The target is the addiction module toxin RelE from Legionellales.

Target sequence: MDTLFIKTTPAFDRVAKKLFTTDVLEELYDYLSEHPEKGDIIAGTGGVRKLRWKTGRNNKGKSGGVRVLYHYSKDILIILITAYSKTDKENITQAERNELKQLMPNLIEKYKSEL

Starting binder sequence: EIPEIDPDNPSNLSAEDQLYLLAYRMKYEPGLSDEEENKYTETEEGKKKLIELYNEYVKKEKQ

Predicted complex (target, then binder):
């Protein structure tokens, strides 16, 4: 059986240090390894998925937790692309969806070549 | 460490550099109108300006 790989981008690593405790981040990885299709596909992004997750930080969340953006290549690879707090950002805009759609094929090819 | 991005070739960026710029905008320019986002995404001048803002951010993070 092939192993499902989880890779993170440097952009994700940078924001994740600010958004999650180590324990919560490890729970995220475990959850996605078991439920890689749980996040909803964001229309117009070429398959980027959005998953709501808890932060493990902040004394009290203001509203909702964190939104994790990731890609799933079935049975092969999860790429954690980036994340944001609901307090910083309400919704993904059309321009952002278009930018994700344009960059994702090259990003996927790069991370697949590193397996 | 995240590298600075060359502002002189704003339409020839790697996917990872594009993602750095996108993540920067999501954090520091949330809630832009469509017109404001078009300034950063649809012209060479706007793309260059976004890179310059990102590089200033990267420089401050190193201090």
């Amino acid at each position: 059986m092939d192993t499902l790989f989880i890779k993170t981008t440097p952009a994700f690593d940078r924001v994740a240090k600010k958004l999650f405790t180590t324990d919560v981040l490890e729970e995220l990885y475990d959850y996605l390894s078991e439920h890689p299709e749980k996040g909803d596909i964001i229309a117009g992004t070429g398959g980027v998925r959005k998953l709501r997750w808890k932060t493990g930080r902040n004394n009290k969340g203001k509203s909702g937790g964190v939104r994790v953006l990731y890609h799933y290549s079935k049975d092969i690879l999860i790429i954690l692309i980036t994340a944001y707090s609901k307090t910083d950002k309400e919704n993904i805009t059309q321009a952002e969806r278009n930018e994700l759609k344009q960059l994702m094929p090259n990003l996927i090819e790069k991370y697949k070549s590193e397996l | 460490e995240i590298p600075e991005i060359d502002p002189d070739n704003p339409s020839n960026l790697s996917a990872e550099d594009q993602l750095y710029l996108l993540a920067y905008r999501m954090k520091y320019e949330p809630g832009l109108s469509d017109e404001e986002e078009n300034k950063y995404t649809e012209t060479e001048e706007g793309k260059k300006k976004l890179i310059e803002l990102y590089n200033e951010y990267v420089k401050k993070e190193k201090q």

All structures and binding changes described here come from computational prediction, and none has been observed in an experiment.

The first design mutates the binder's Glu16 to Tyr, Lys27 to Leu, Tyr57 to Trp and Glu61 to Lys, and predicted affinity falls sharply. The original residues all make polar contacts with the target: Glu16 and Tyr57 hydrogen bond to Tyr111 and Arg14, while Lys27 and Glu61 form salt bridges with Asp88 and Lys18. The variant has no reliable binding geometry, and no single mutation can be blamed. The starting binder remains the parent sequence, the best so far and the basis for the next design.

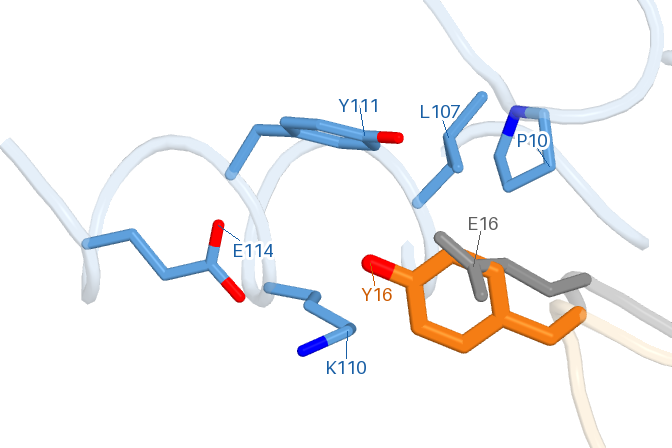
Glu16 to Tyr near the target's Pro10, Lys110 and Tyr111, with the old side chain gray, the new one orange and target residues blue. Here and below, any dashes link polar atoms that lie close in one sampled model; the text follows the consensus of the predictions, so the two can differ.

Mutating Leu22 to Phe, in the binder's first helix, is predicted to be harmful. The leucine rests against the target's Glu96 and Leu100, and with phenylalanine the complex cannot be modelled with confidence. A rigid aromatic ring may fit poorly against this target helix, and leucine stays.

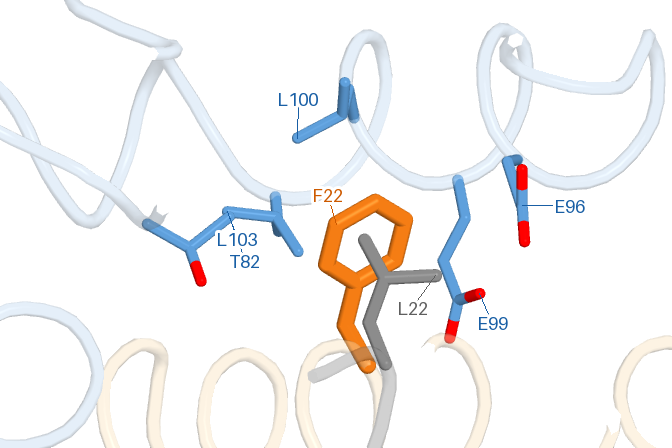
Leu22 to Phe beside the target's Glu96, Glu99 and Leu100.

With Met26 to Lys, predicted binding is much weaker. The binder's methionine lies against the target's Lys89 and Glu96. Lysine could in principle pair with that glutamate, but no dependable arrangement emerges, which suggests that the site prefers an uncharged chain.

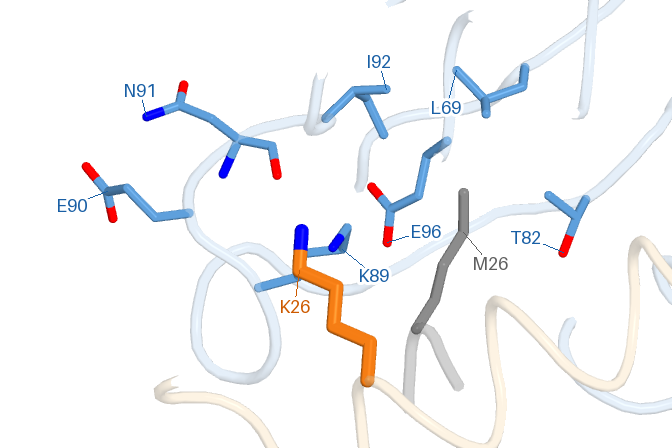
Met26 to Lys, overlaid on the earlier design's pose, near the target's Lys89, Ile92 and Glu96.

Changing the binder's Leu19 to Phe greatly decreases predicted affinity. Leucine sits among the target's Thr9, Ala11 and Ile81, whereas the variant's placement is uncertain. Since both side chains are hydrophobic, shape or bulk is the likely problem.

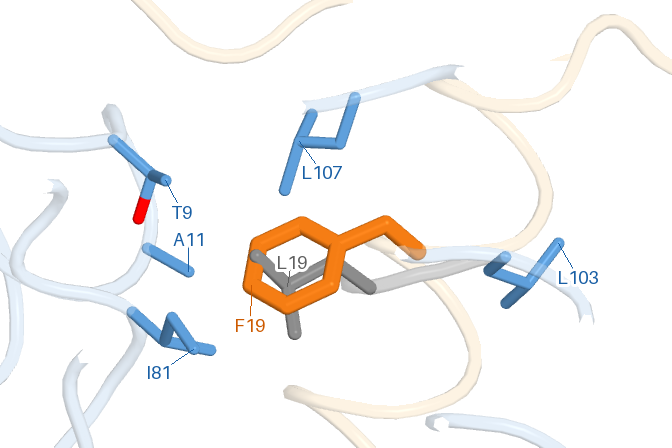
Leu19 to Phe among the target's Thr9, Ala11 and Ile81.

A design combining Glu16 to Ser, Arg25 to Tyr and Thr41 to Ala is predicted to be very harmful. In the parent sequence, Glu16 contacts the target's Pro10, Lys110 and Tyr111, Arg25 forms a salt bridge with its Glu99, and Thr41 only grazes that glutamate. Losing the bridge is a plausible cause, but the mutations are not separated and yield no trustworthy structure.

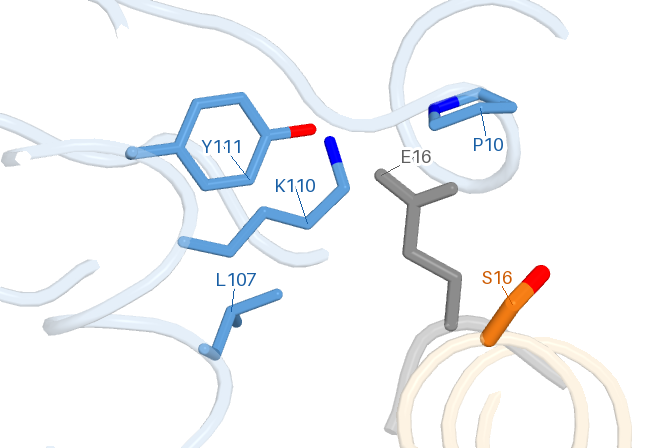
Glu16 to Ser near the target's Pro10, Lys110 and Tyr111.

When Glu37 in the binder's second helix becomes Asn, predicted affinity rises. The glutamate hydrogen bonds to the target's Thr93 and touches Ala95, but it also lies close to the negatively charged Glu96. Asparagine keeps only the Ala95 contact, so relief of repulsion probably outweighs the lost hydrogen bond. Elsewhere, the binder's Met26 reaches the target's Ile92, and Lys27 loses its close packing against Asp88. This design becomes the parent sequence.

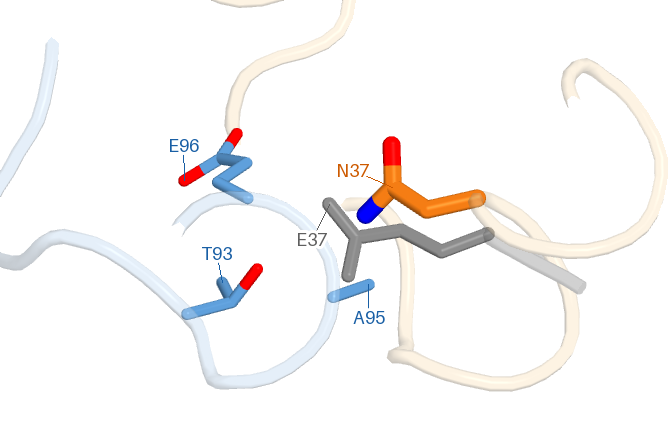
Glu37 to Asn beside the target's Thr93, Ala95 and Glu96.

Introducing Glu16 to Trp, Asn38 to Phe and Thr41 to Gln together makes predicted binding far weaker. The binder's Glu16 and Thr41 lie against the target's Lys110 and Glu99, respectively, and Asn38 just brushes Ala95. All three replacements are larger, so crowding is possible, but the modelled complex is too uncertain to show it.

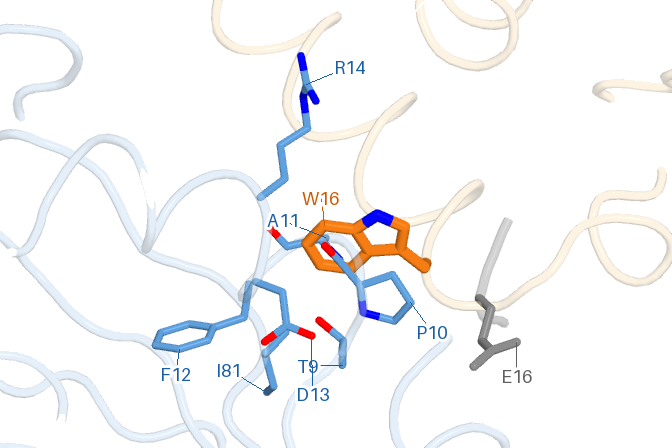
Glu16 to Trp, overlaid on the earlier design's pose, with the target's Thr9 through Arg14 and Ile81.

Glu16 to Pro, made alone, lowers predicted affinity. Proline keeps the contact with the target's Lys110 and adds Leu107, but the binder shifts. Its Tyr20 and Tyr24 now meet the target's Arg14, and Met26 makes a backbone hydrogen bond with Lys89. In exchange, its Ile2 leaves Arg14, Gln18 leaves Leu103, and Lys27 loses the salt bridge to Asp88. Proline's constrained backbone may reposition the first helix, and the mutation is not kept.

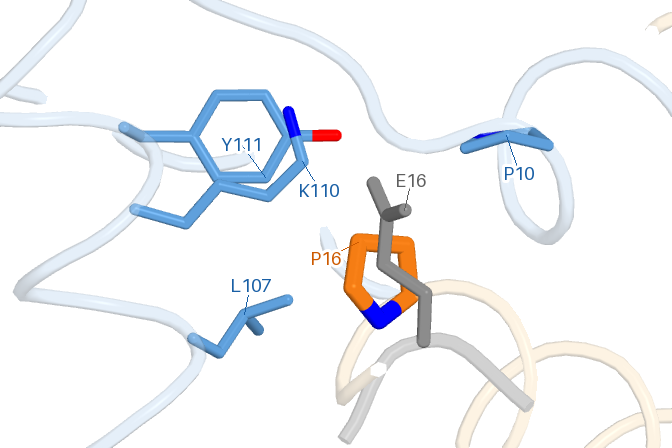
Glu16 to Pro near the target's Leu107 and Lys110.

Replacing the binder's Ala15 with Gln is predicted to be strongly harmful. Alanine nestles against the target's Leu103, Asn106 and Leu107, and the variant finds no convincing position on the target. A polar amide is probably a poor match for the two leucines.

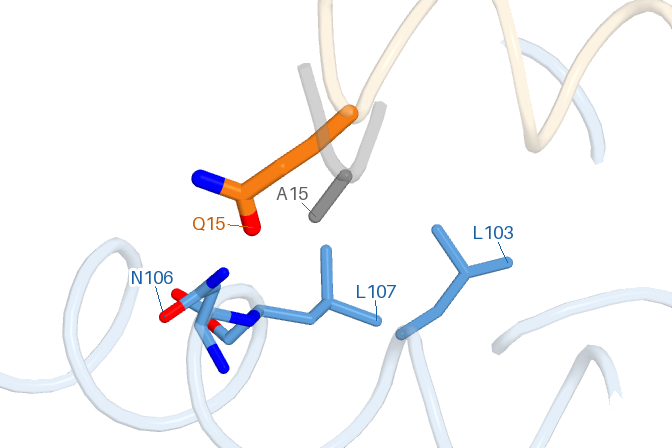
Ala15 to Gln facing the target's Leu103, Asn106 and Leu107.

Predicted affinity also drops steeply for Arg25 to Gly. The mutation removes the binder side chain that pairs with the target's Glu99, and no reliable complex results. Glycine also tends to destabilize helices, so the cost may reflect both the lost charge and a looser first helix.

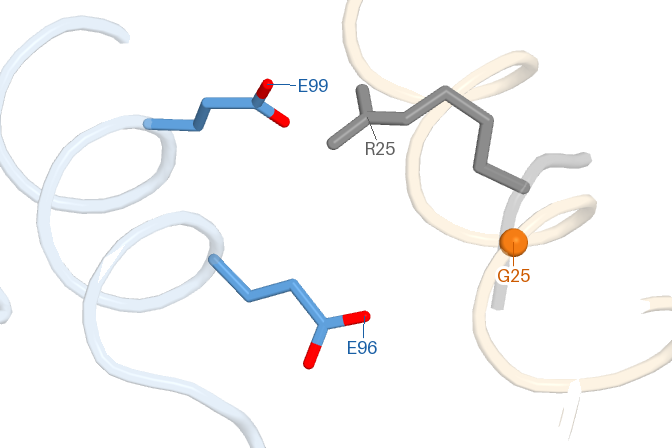
Arg25 to Gly near the target's Glu96 and Glu99.

The design with Leu19 to Gln has much weaker predicted binding. In this parent sequence the leucine touches the target's Thr9, Ala11, Ile81 and Leu103, while the glutamine variant cannot be placed with confidence. Taken with the phenylalanine result, this suggests that the site needs both the hydrophobicity and the shape of leucine.

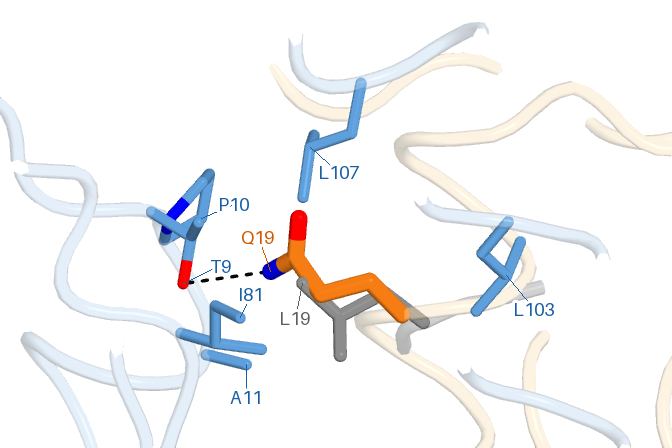
Leu19 to Gln among the target's Thr9, Ala11, Ile81 and Leu103.

Combining Ala15 to Lys, Glu16 to Phe, Leu22 to Ala and Asn37 to Ile causes a large decrease in predicted affinity. The binder gains a charge facing the target's Leu103 and Leu107 and loses most of the side chain that covers Glu96, Glu99 and Leu100. The residues touching the target's Lys110 and Ala95 change as well. Without a dependable structure, these effects cannot be ranked.

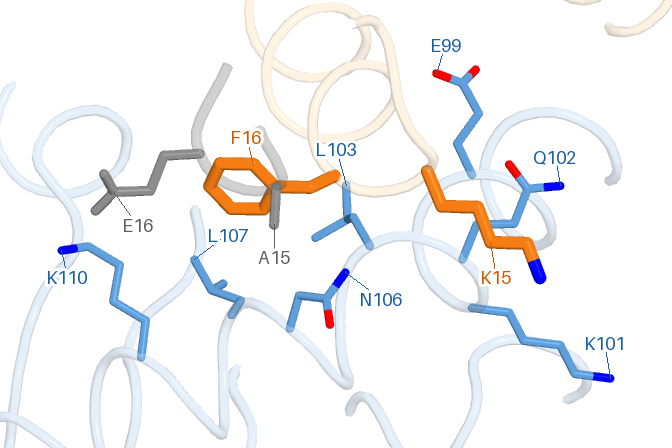
Glu16 to Phe and Ala15 to Lys, overlaid on the earlier design's pose, near the target's Leu103, Leu107 and Lys110.

The set Tyr20 to Ile, Leu22 to Lys, Pro30 to Glu and Leu32 to Ile is predicted to be highly harmful. In the parent sequence, Tyr20 covers the target's Pro10 and Ala11, Leu22 meets Leu100 and its neighbours, Pro30 touches Lys89, and Leu32 hardly reaches Thr93. Losing the ring or placing a charge against Leu100 could each be costly, but the variant's geometry is unresolved.

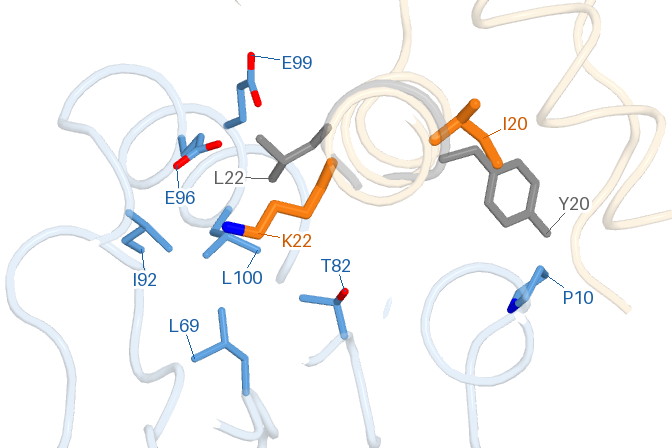
Leu22 to Lys and Tyr20 to Ile with the target's Pro10, Glu96, Glu99 and Leu100.

For Tyr20 to Phe alone, predicted binding is stronger. Both rings lie against the target's Pro10 and Ala11, a nonpolar surface that may have little use for a hydroxyl group, although the unchanged local contacts do not themselves explain the gain. The binder's Lys27 again fits closely against the target's Asp88, and Met26 loses Ile92. Phe20 joins Asn37 in the parent sequence.

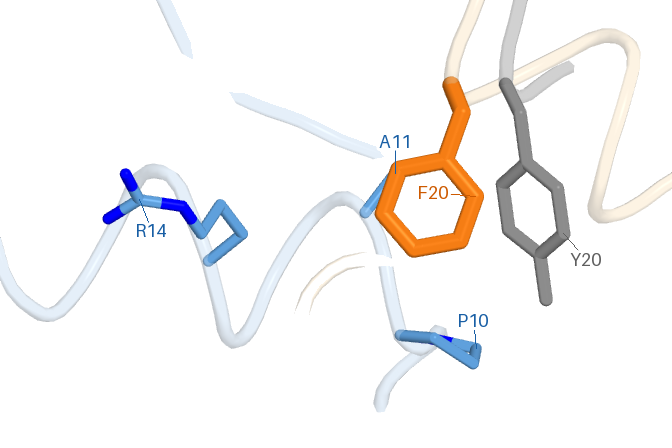
Tyr20 to Phe beside the target's Pro10, Ala11 and Arg14.

Mutating the binder's Lys27 to Met makes predicted affinity fall substantially. The salt bridge to the target's Asp88 gives way to a hydrophobic contact with Val15. The binder's Leu22 and Met26 gain contacts with Glu99 and Glu96, but Leu19 loses the target's Leu103 and Leu107. In this background the new contacts apparently cannot repay those losses, and the parent sequence keeps lysine.

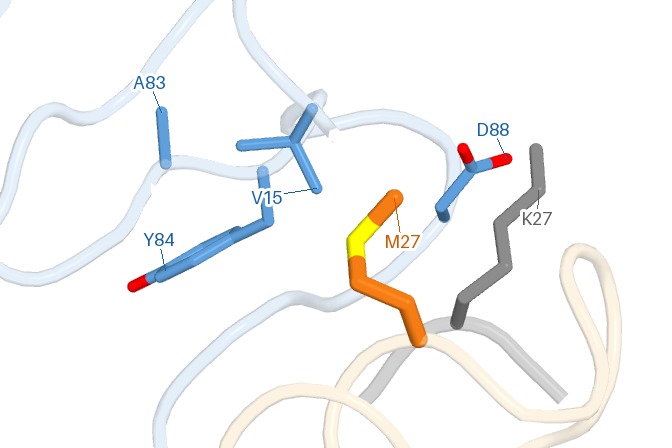
Lys27 to Met with the target's Val15, Tyr84 and Asp88.

A design carrying Ala15 to Ile, Lys27 to Met, Glu29 to Met and Glu42 to Lys increases predicted affinity. Ile15 touches the target's Asn106 as well as the Leu107 that alanine reaches in the parent sequence. Met27 again gives up Asp88, but now lies against the target's Val15, Lys18 and Leu19. Binder positions 29 and 42 make no consistent target contact before or after. Elsewhere, the binder's Met26 gains Leu69 and Glu96 and its Asp34 hydrogen bonds to the Gln94 backbone, while its Leu19 loses Ile81 and Leu103 and its Leu22 loses Glu96.

Because Met27 alone is predicted to be very harmful, its effect seems to depend on the accompanying mutations. Ile15 may help seat the helix so that methionine fits better, but no design isolates it. All four mutations are carried forward.

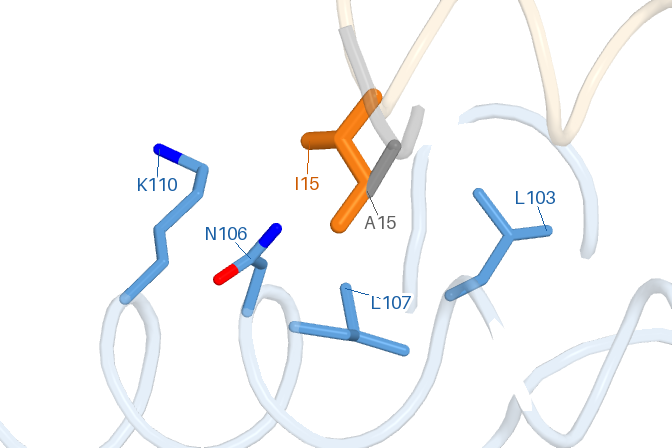
Ala15 to Ile facing the target's Leu103, Asn106 and Leu107.

Together, Asp8 to Glu, Glu16 to Thr and Lys39 to Tyr are predicted to be helpful. Thr16 keeps the contact with the target's Pro10 but gives up the salt bridge that Glu16 makes with Lys110 in this parent sequence. Binder positions 8 and 39 have no persistent target contact in either form, and Met26 gains the target's Tyr84. These contacts do not clearly account for the improvement, and all three mutations are retained.

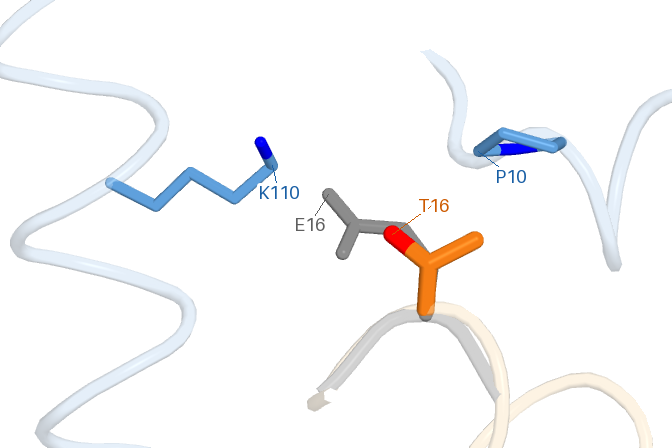
Glu16 to Thr near the target's Pro10 and Lys110.

This design is the best overall, with a confidently modelled interface and far stronger predicted binding than the starting binder.

Final binder sequence: EIPEIDPENPSNLSITDQLFLLAYRMMYMPGLSDEENNYYTKTEEGKKKLIELYNEYVKKEKQ

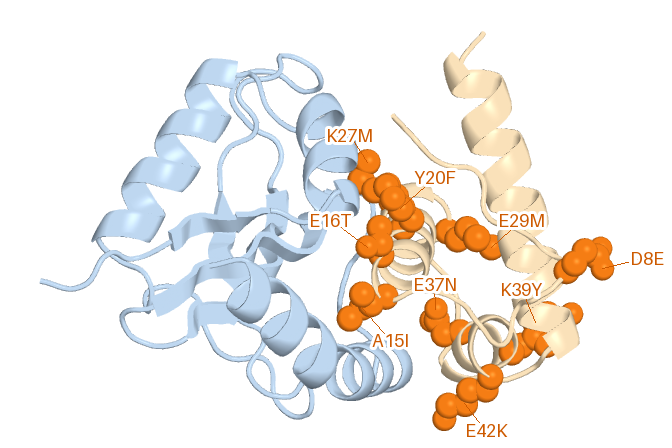
The final complex, with the target pale blue, the binder pale orange and side chains that differ from the start as orange spheres.

The predictions favor a binder whose first helix presents well-fitted nonpolar side chains. Ile15 covers the target's Leu103 and Leu107, Leu19 meets Thr9 and Leu107, Phe20 lies over Pro10, Ala11 and Arg14, and Leu22 meets Glu99 and Leu100. Met26 reaches the target's Leu69, Tyr84, Lys89 and Glu96. Met27, against the target's Val15, Lys18 and Leu19, is favored only in combination, and the support for Ile15 and for the small Thr16 also comes from combined mutations.

Polar contacts surround this core in the model. The binder's Arg25 pairs with the target's Glu99, Asp34 hydrogen bonds to Thr93 and the backbone of Gln94 and Ala95, Tyr57 hydrogen bonds to Arg14, and Glu61 pairs with Arg14 and Lys18. Neutral asparagine is preferred to glutamate at binder position 37, near the target's Glu96. The predictions argue against phenylalanine at binder positions 19 and 22, glutamine at 15 and 19, lysine at 26, proline at 16 and glycine at 25.